Client: The target is a GIY-YIG nuclease family protein from Alteromonadaceae.

Target sequence: MTTEKSASAWYLYMIENKYNHLYTGISTDWQRRFQEHSSDGKKTAKALKGKGPLQLLFCAQLEDHHFALQAEIWVKKQTRKTKLLLIAKQVEMPFKHTAIHSTKLKELTQGLL

Starting binder: SPEEPSEDEAEMEREMFLDRMAEIRRYAREAEDPAERAFYRRIYREQASVYRERFGGAPEEEEEE

The predicted pose of the binder on its target:
């Protein structure tokens, strides 16, 4: 019997690689996941290997895993222009979500202060 | 700068889709609850549909059932 993980927060994030390509992912721990992607190792997504330095441009908490998966599909359907508007908070996802403040993203991705 | 995605960007996006589809397929295979399994199978099919529209081919789809 496995302990339920329904109480875990789920986040959708967007990462920019060195070529300015946008990668969309989800995780319960966006900080750890970004570090894994940036490490360029075994836990780095195949699509991001060798593509650093990376920048975390967007991160938002979704209601749960199911909504995070649905939001990920929706974001992946969008044009690059719409994704950039999401990052700039000029448009919003059609899902209940709470975006993480850009100042906190900068602080945590540029190393701990 | 170019308005259109490069071949490298399209390649990155294709791998991003394949990565997630493989993970969702694993979730469906490992799910203990039939409702959870049905949800993951539906999500997989939705992603595969988008993949087909974007990249012009079927993803690798192997039946596990």
């Amino acid at each position: 019997m496995t302990t339920e993980k329904s109480a875990s927060a789920w986040y959708l994030y967007m990462i920019e690689n060195k070529y300015n390509h946008l990668y969309t992912g989800i995780s319960t721990d966006w900080q750890r996941r970004f570090q894994e992607h940036s490490s360029d190792g075994k836990k780095t997504a195949k699509a991001l290997k060798g593509k650093g330095p990376l920048q975390l441009l967007f991160c938002a908490q979704l209601e749960d895993h199911h909504f995070a998966l649905q939001a990920e599909i929706w974001v992946k359907k969008q044009t690059r222009k719409t994704k950039l508007l999401l990052i700039a908070k000029q448009v919003e996802m059609p899902f209940k979500h709470t975006a993480i403040h850009s100042t906190k993203l900068k602080e945590l991705t540029q190393g701990l202060l | 700068s170019p308005e259109e995605p490069s071949e490298d960007e399209a390649e990155m996006e294709r791998e991003m889709f394949l990565d997630r589809m493989a993970e969702i397929r694993r979730y469906a295979r490992e799910a203990e609850d039939p409702a959870e399994r049905a949800f993951y199978r539906r999500i997989y099919r939705e992603q595969a549909s988008v993949y087909r529209e974007r990249f012009g081919g079927a993803p690798e789809e192997e039946e596990e059932e």

Consultant: Every structure and change in binding here is a computed prediction, with nothing measured.

Client: What does E4D do to the binder?

Consultant: E4 sits in a loop, without lasting target contact. Predicted binding is essentially unchanged. D4 makes no lasting contact either, so the starting design remains the parent, the best design so far.

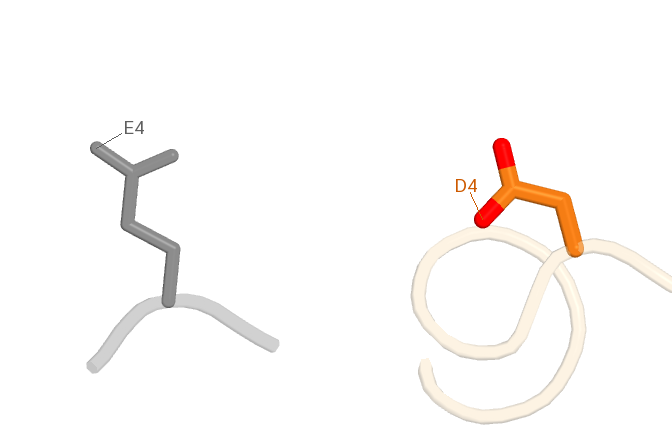
E4D, with the old binder overlaid on the new pose, shows the old side chain in gray and the new in orange; target residues, blue elsewhere, are too distant to appear. These views use one predicted model apiece and draw its polar contacts as dashes; the description keeps to bonds found in a majority of the models.

Client: How about Y27N/I43F/R54Q?

Consultant: Y27, in helix 1, rests against the target's H65. In helix 2, I43 meets target I73, and R54 hydrogen-bonds to the backbone of target K76. Predicted binding is much weaker. No reliable pose emerges, and no single replacement can be blamed.

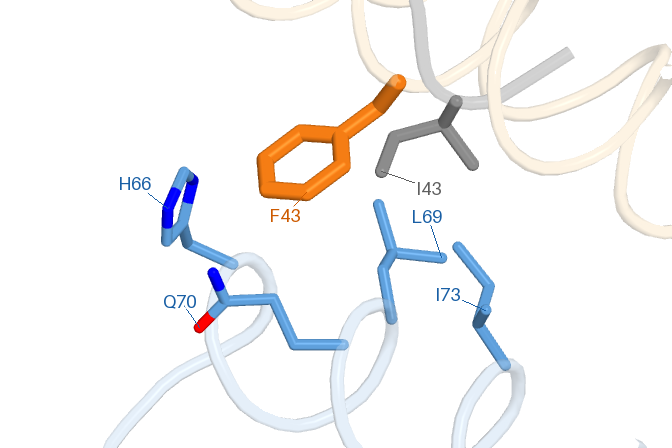
I43F is shown with target H66, L69, Q70 and I73.

Client: And E46I?

Consultant: E46, in helix 2, lies against target I73 and forms a salt bridge with target K77. The predicted effect is strongly negative. Isoleucine keeps the I73 contact but cannot pair with lysine, which may contribute. A new bridge from binder E15 to target K46 apparently does not compensate.

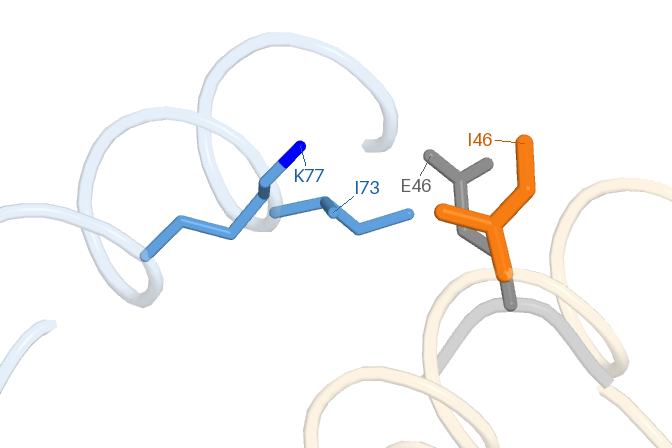
E46I appears beside target I73 and K77.

Client: What happens with F39H?

Consultant: F39, in helix 2, leans on the target's H66 and Q70. This mutant is expected to be a weaker binder. H39 touches and hydrogen-bonds to H66 but loses Q70. Binder E36 loses its own bond to H66, and binder I43 moves from target I73 to L69. A larger, nonpolar ring probably suits this surface better.

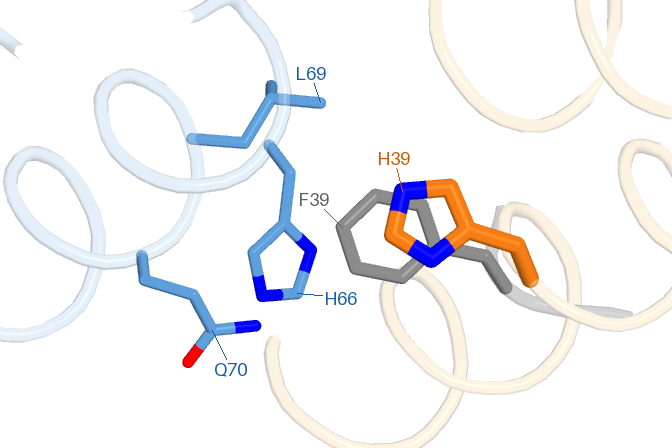
F39H is drawn with target H66, L69 and Q70.

Client: What about E36K/I43F/R54I?

Consultant: All lie in helix 2. E36 hydrogen-bonds to target H66, I43 contacts target I73, and R54 bonds to target K76's backbone. The combination is computed to be unfavorable. F43 spreads across target L69, Q70 and I73, but K36 has no stable partner and I54 only grazes target K76 and K77. The lost hydrogen bonds may outweigh the added packing.

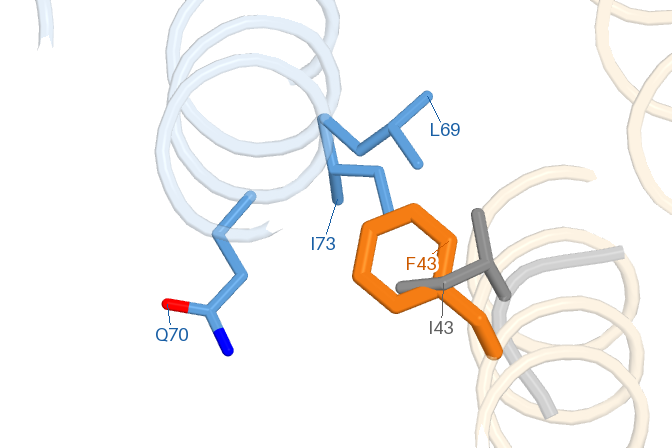
I43F is shown with target L69, Q70 and I73.

Client: How does R20Y fare?

Consultant: R20, in helix 1, packs against target I26 and E72 and forms a salt bridge with E72, despite the like charge of target K76 nearby. The replacement is predicted to diminish binding sharply. The pose becomes unreliable, plausibly because tyrosine lacks arginine's flexible reach and positive charge.

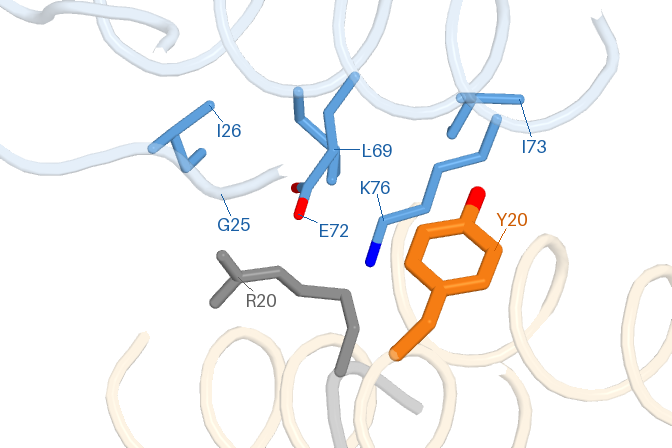
R20Y appears with target G25, I26, L69, E72, I73 and K76.

Client: And D19L?

Consultant: D19, in helix 1, only brushes the target's A45 and K46. Predicted binding is far weaker. No dependable pose is found, a drop that such faint contacts do not explain.

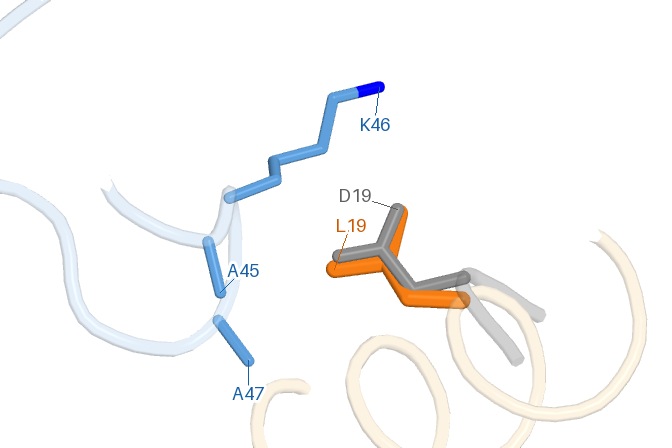
D19L, overlaid on the parent's pose, is shown with target A45, K46 and A47.

Client: What does E15Y/Y27F/E46D do?

Consultant: In helix 1, E15 touches target A47 and Y27 touches target H65. E46 meets target I73 and pairs with target K77. The set is computed to be highly unfavorable. The mutant has no trustworthy pose, and the replacements' effects cannot be separated here.

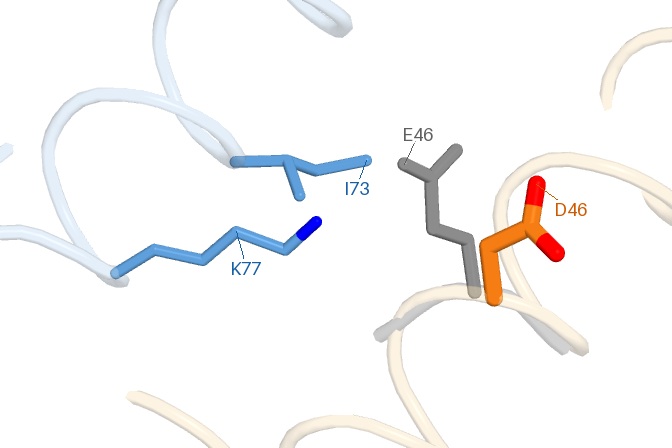
E46D, from the mutant overlaid on the parent's pose, is drawn with target I73 and K77.

Client: How about E9A/R20G/E36F?

Consultant: E9, in helix 1, contacts target H21 and pairs with target R80. R20 meets target I26 and pairs with target E72, while E36 bonds to target H66. The predicted effect is negative. A9 keeps only H21, G20 just skims target K76, and F36 finds no steady partner, though binder F39 gains target L69. The lost polar interactions are a likely cost, and glycine may also loosen the helix.

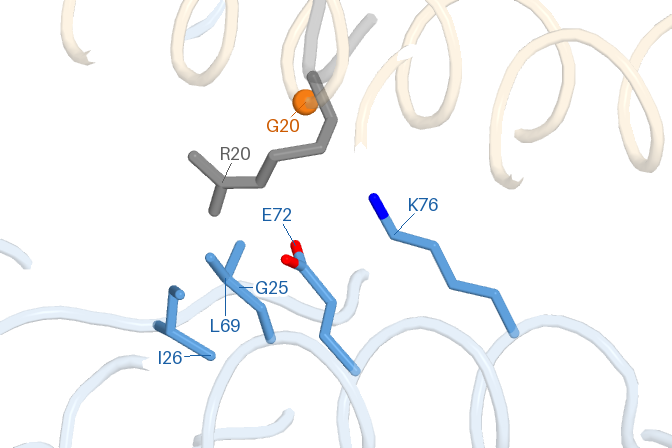
R20G appears with target G25, I26, L69, E72 and K76.

Client: What about Y27I?

Consultant: Y27 rests its ring on the target's H65. This mutant is expected to be a much weaker binder. Its placement is uncertain, perhaps because a short, branched side chain cannot match a flat ring against histidine.

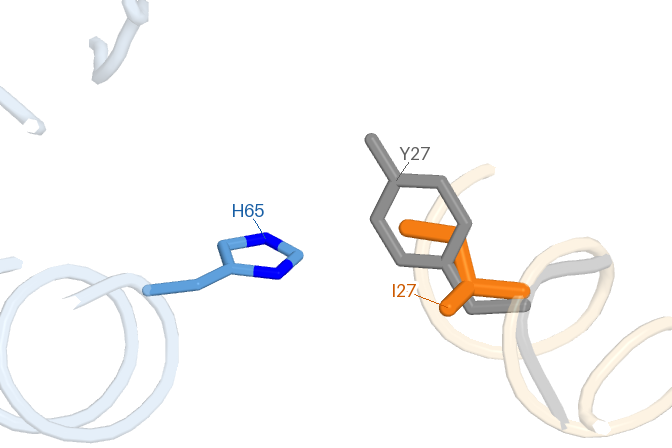
Y27I, overlaid on the parent's pose, is shown with target H65.

Client: And E15A?

Consultant: E15 lies against the target's A47. The predicted effect is about neutral. A15 retains that contact, suggesting that the acidic group adds little.

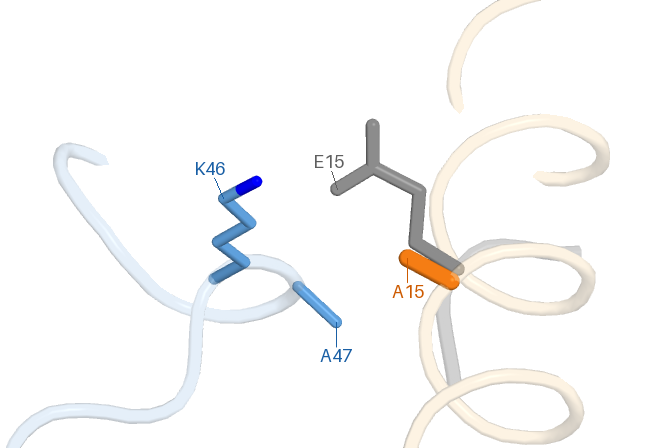
E15A is drawn with target K46 and A47.

Client: What happens with F17M?

Consultant: F17, in helix 1, packs against target K76. Predicted binding stays about the same. M17 scarcely reaches K76, and binder R54 comes near the like-charged target K83. The ring seems dispensable.

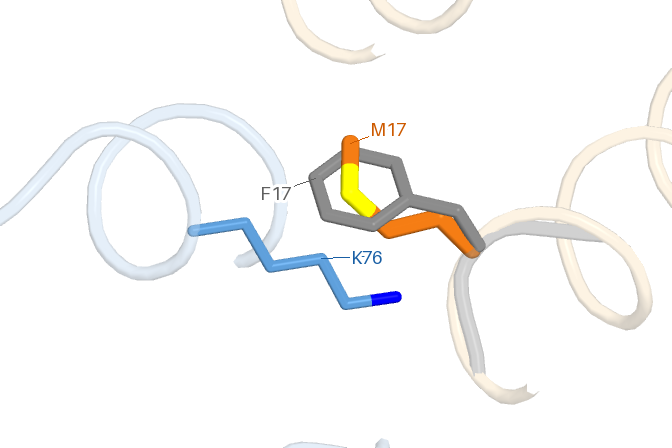
F17M appears beside target K76.

Client: How does D19N fare?

Consultant: D19 makes only glancing contact with target A45 and K46. The replacement is predicted to diminish binding. The binder shifts, and N19 hydrogen-bonds to the target's N20. Leucine and asparagine both remove a negative charge, so that charge may help position the binder near K46.

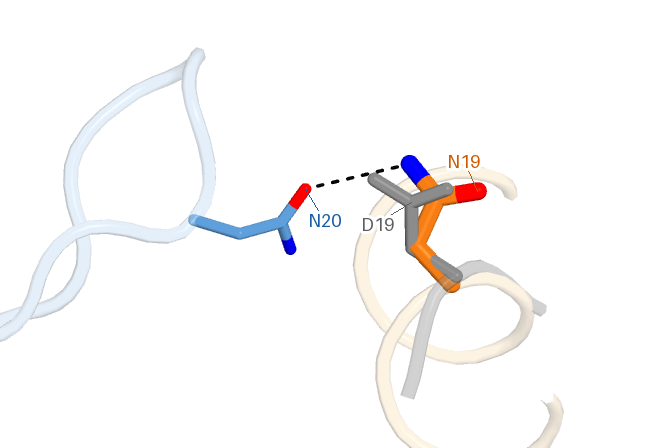
D19N is shown with target N20, the old binder overlaid on the new pose.

Client: And E15L?

Consultant: E15 sits against target A47. Predicted binding is stronger, and this mutant becomes the parent. L15 covers both A47 and target K46, although binder E9 loses its bridge to target R80. Since alanine made little difference, the gain probably comes from leucine's added nonpolar contact, which a lysine's hydrocarbon stem can accommodate.

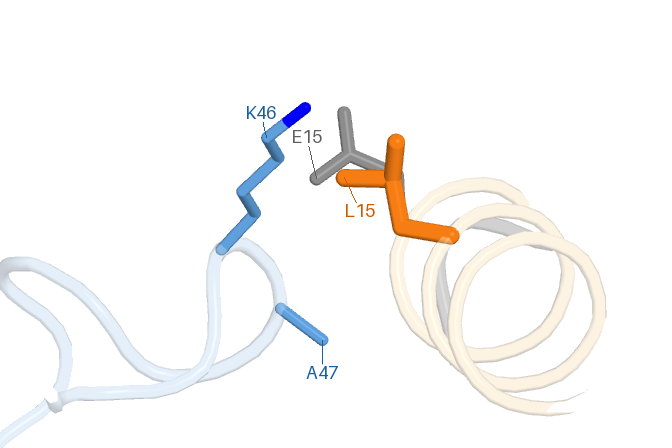
E15L is drawn with target K46 and A47.

Client: What about I43M?

Consultant: I43 packs against target I73. The replacement is computed to be favorable, and it joins E15L in the parent. M43 instead lies on target L69 and Q70, while binder V50 picks up I73 and binder E46 largely lets go of it. Methionine's flexible, unbranched chain may fit this helical face better.

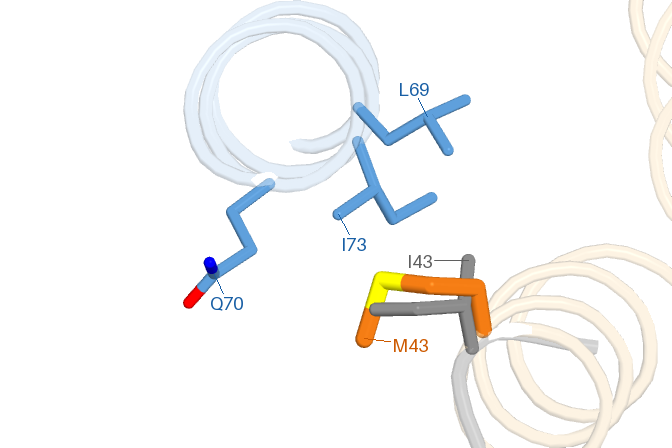
I43M appears with target L69, Q70 and I73.

Client: What does S1G/V50I/R54M do?

Consultant: S1, in a loop, has no regular target contact. V50, in helix 2, meets target I73 and K77, and R54 bonds to target K76's backbone. Predicted binding is much weaker. G1 stays free and I50 keeps valine's partners, but M54 loses contact. The missing hydrogen bond is the likeliest cause, though it is not isolated.

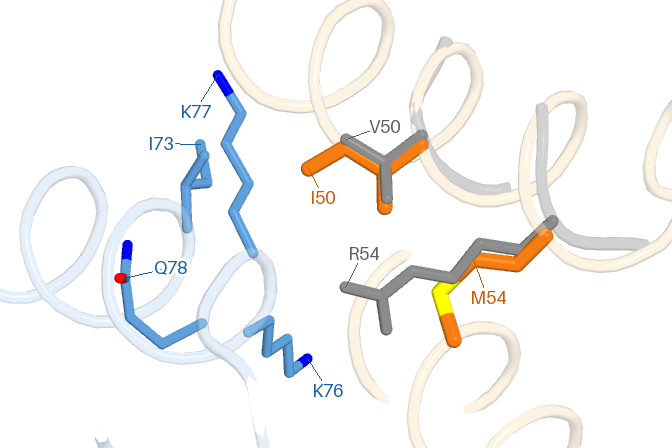
V50I and R54M are shown with target I73, K76, K77 and Q78.

Client: How about I24L/E36G/Y40R?

Consultant: I24, in helix 1, touches target L69, and E36 bonds to target H66. Y40, in helix 2, lies on target H65 and L69 and hydrogen-bonds to H65. The predicted effect is strongly negative. L24 keeps L69, but G36 loses contact and R40 hardly reaches H65. Binder Y27 also leaves H65, and V50 leaves target I73. A loosened hold on the target's histidines may be responsible.

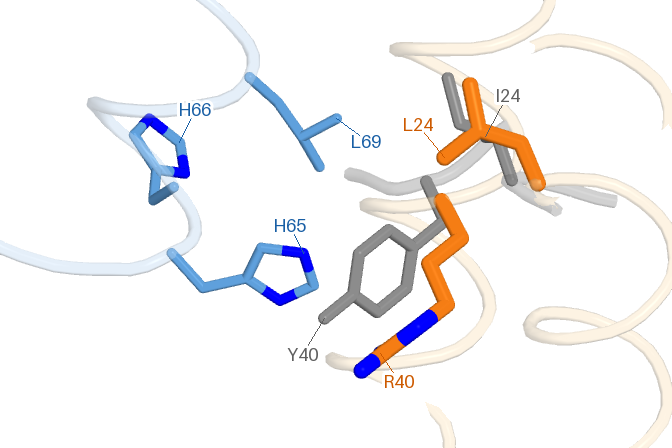
Y40R and I24L are drawn with target H65, H66 and L69.

Client: And E46D alone?

Consultant: In this parent, E46 only grazes target I73. The replacement is predicted to diminish binding greatly. The shorter D46 has no stable contact, but so small a loss does not explain the drop. With the bridge to target K77 already absent, glutamate may matter for another reason, such as favoring a helix more than aspartate or isoleucine does.

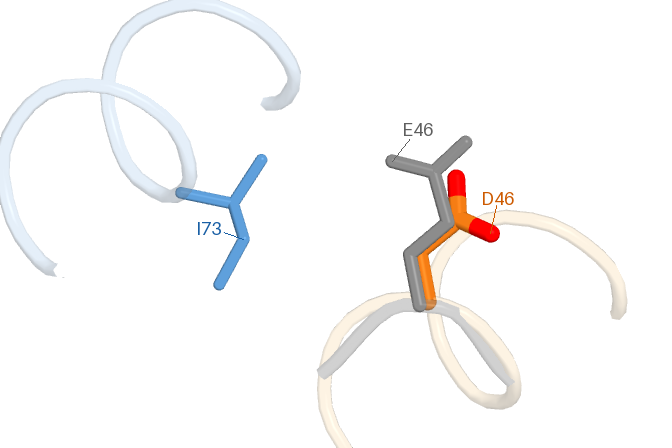
E46D appears beside target I73.

Client: What happens with I24V/Y40H/Q47H?

Consultant: I24 contacts target L69, Y40 packs on target H65 and L69 and bonds to H65, and Q47, in helix 2, meets target I73. This mutant is expected to be a stronger binder and becomes the parent. H47 keeps I73, but V24 only brushes L69, H40 only brushes H65 and L69, and binder V50 loses I73. These thinner contacts do not explain the gain, and no replacement can be credited individually.

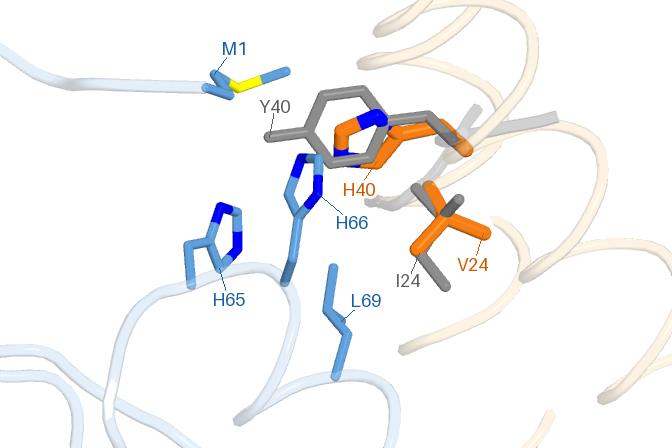
Y40H and I24V are shown with target M1, H65, H66 and L69.

Client: Which design is best overall?

Consultant: The one carrying E15L/I24V/Y40H/I43M/Q47H. Its predicted binding is far stronger than the starting design's, and its interface is modelled with confidence.

Final binder: SPEEPSEDEAEMERLMFLDRMAEVRRYAREAEDPAERAFHRRMYREHASVYRERFGGAPEEEEEE

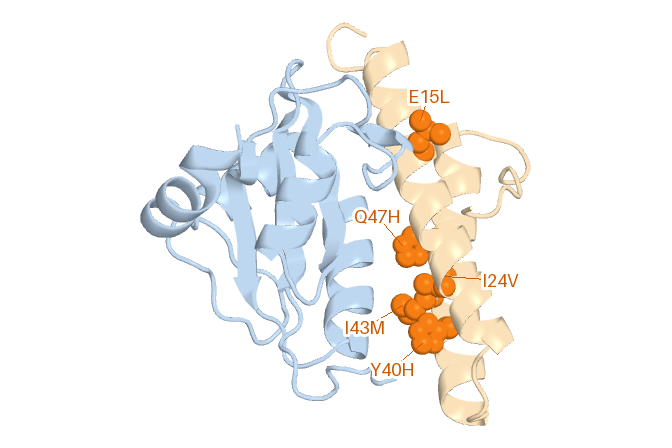
The whole final complex shows the target in pale blue, the binder in pale orange and the side chains that differ from the start as orange spheres.

Client: What does this target want from a binder?

Consultant: The predictions favor nonpolar packing supported by well-placed polar groups. On binder helix 1, that means leucine at 15 against target K46 and A47, arginine at 20 paired with target E72, and tyrosine at 27 on target H65. Binder M12 and M16 cover target Y23, though neither was varied.

On helix 2, they favor phenylalanine at 39 and methionine at 43 over target L69 and Q70, with binder H47 on target I73 and V50 on target K77. Binder E36 and R54 supply hydrogen bonds to target H66 and the backbone of target K76 and K77, although the evidence for keeping them comes only from combined replacements.

The predictions argue against removing the binder's charge at 20, losing its ring at 27 or putting histidine at 39. They also favor keeping binder D19 and E46, whose replacement is costly despite their sparse contacts.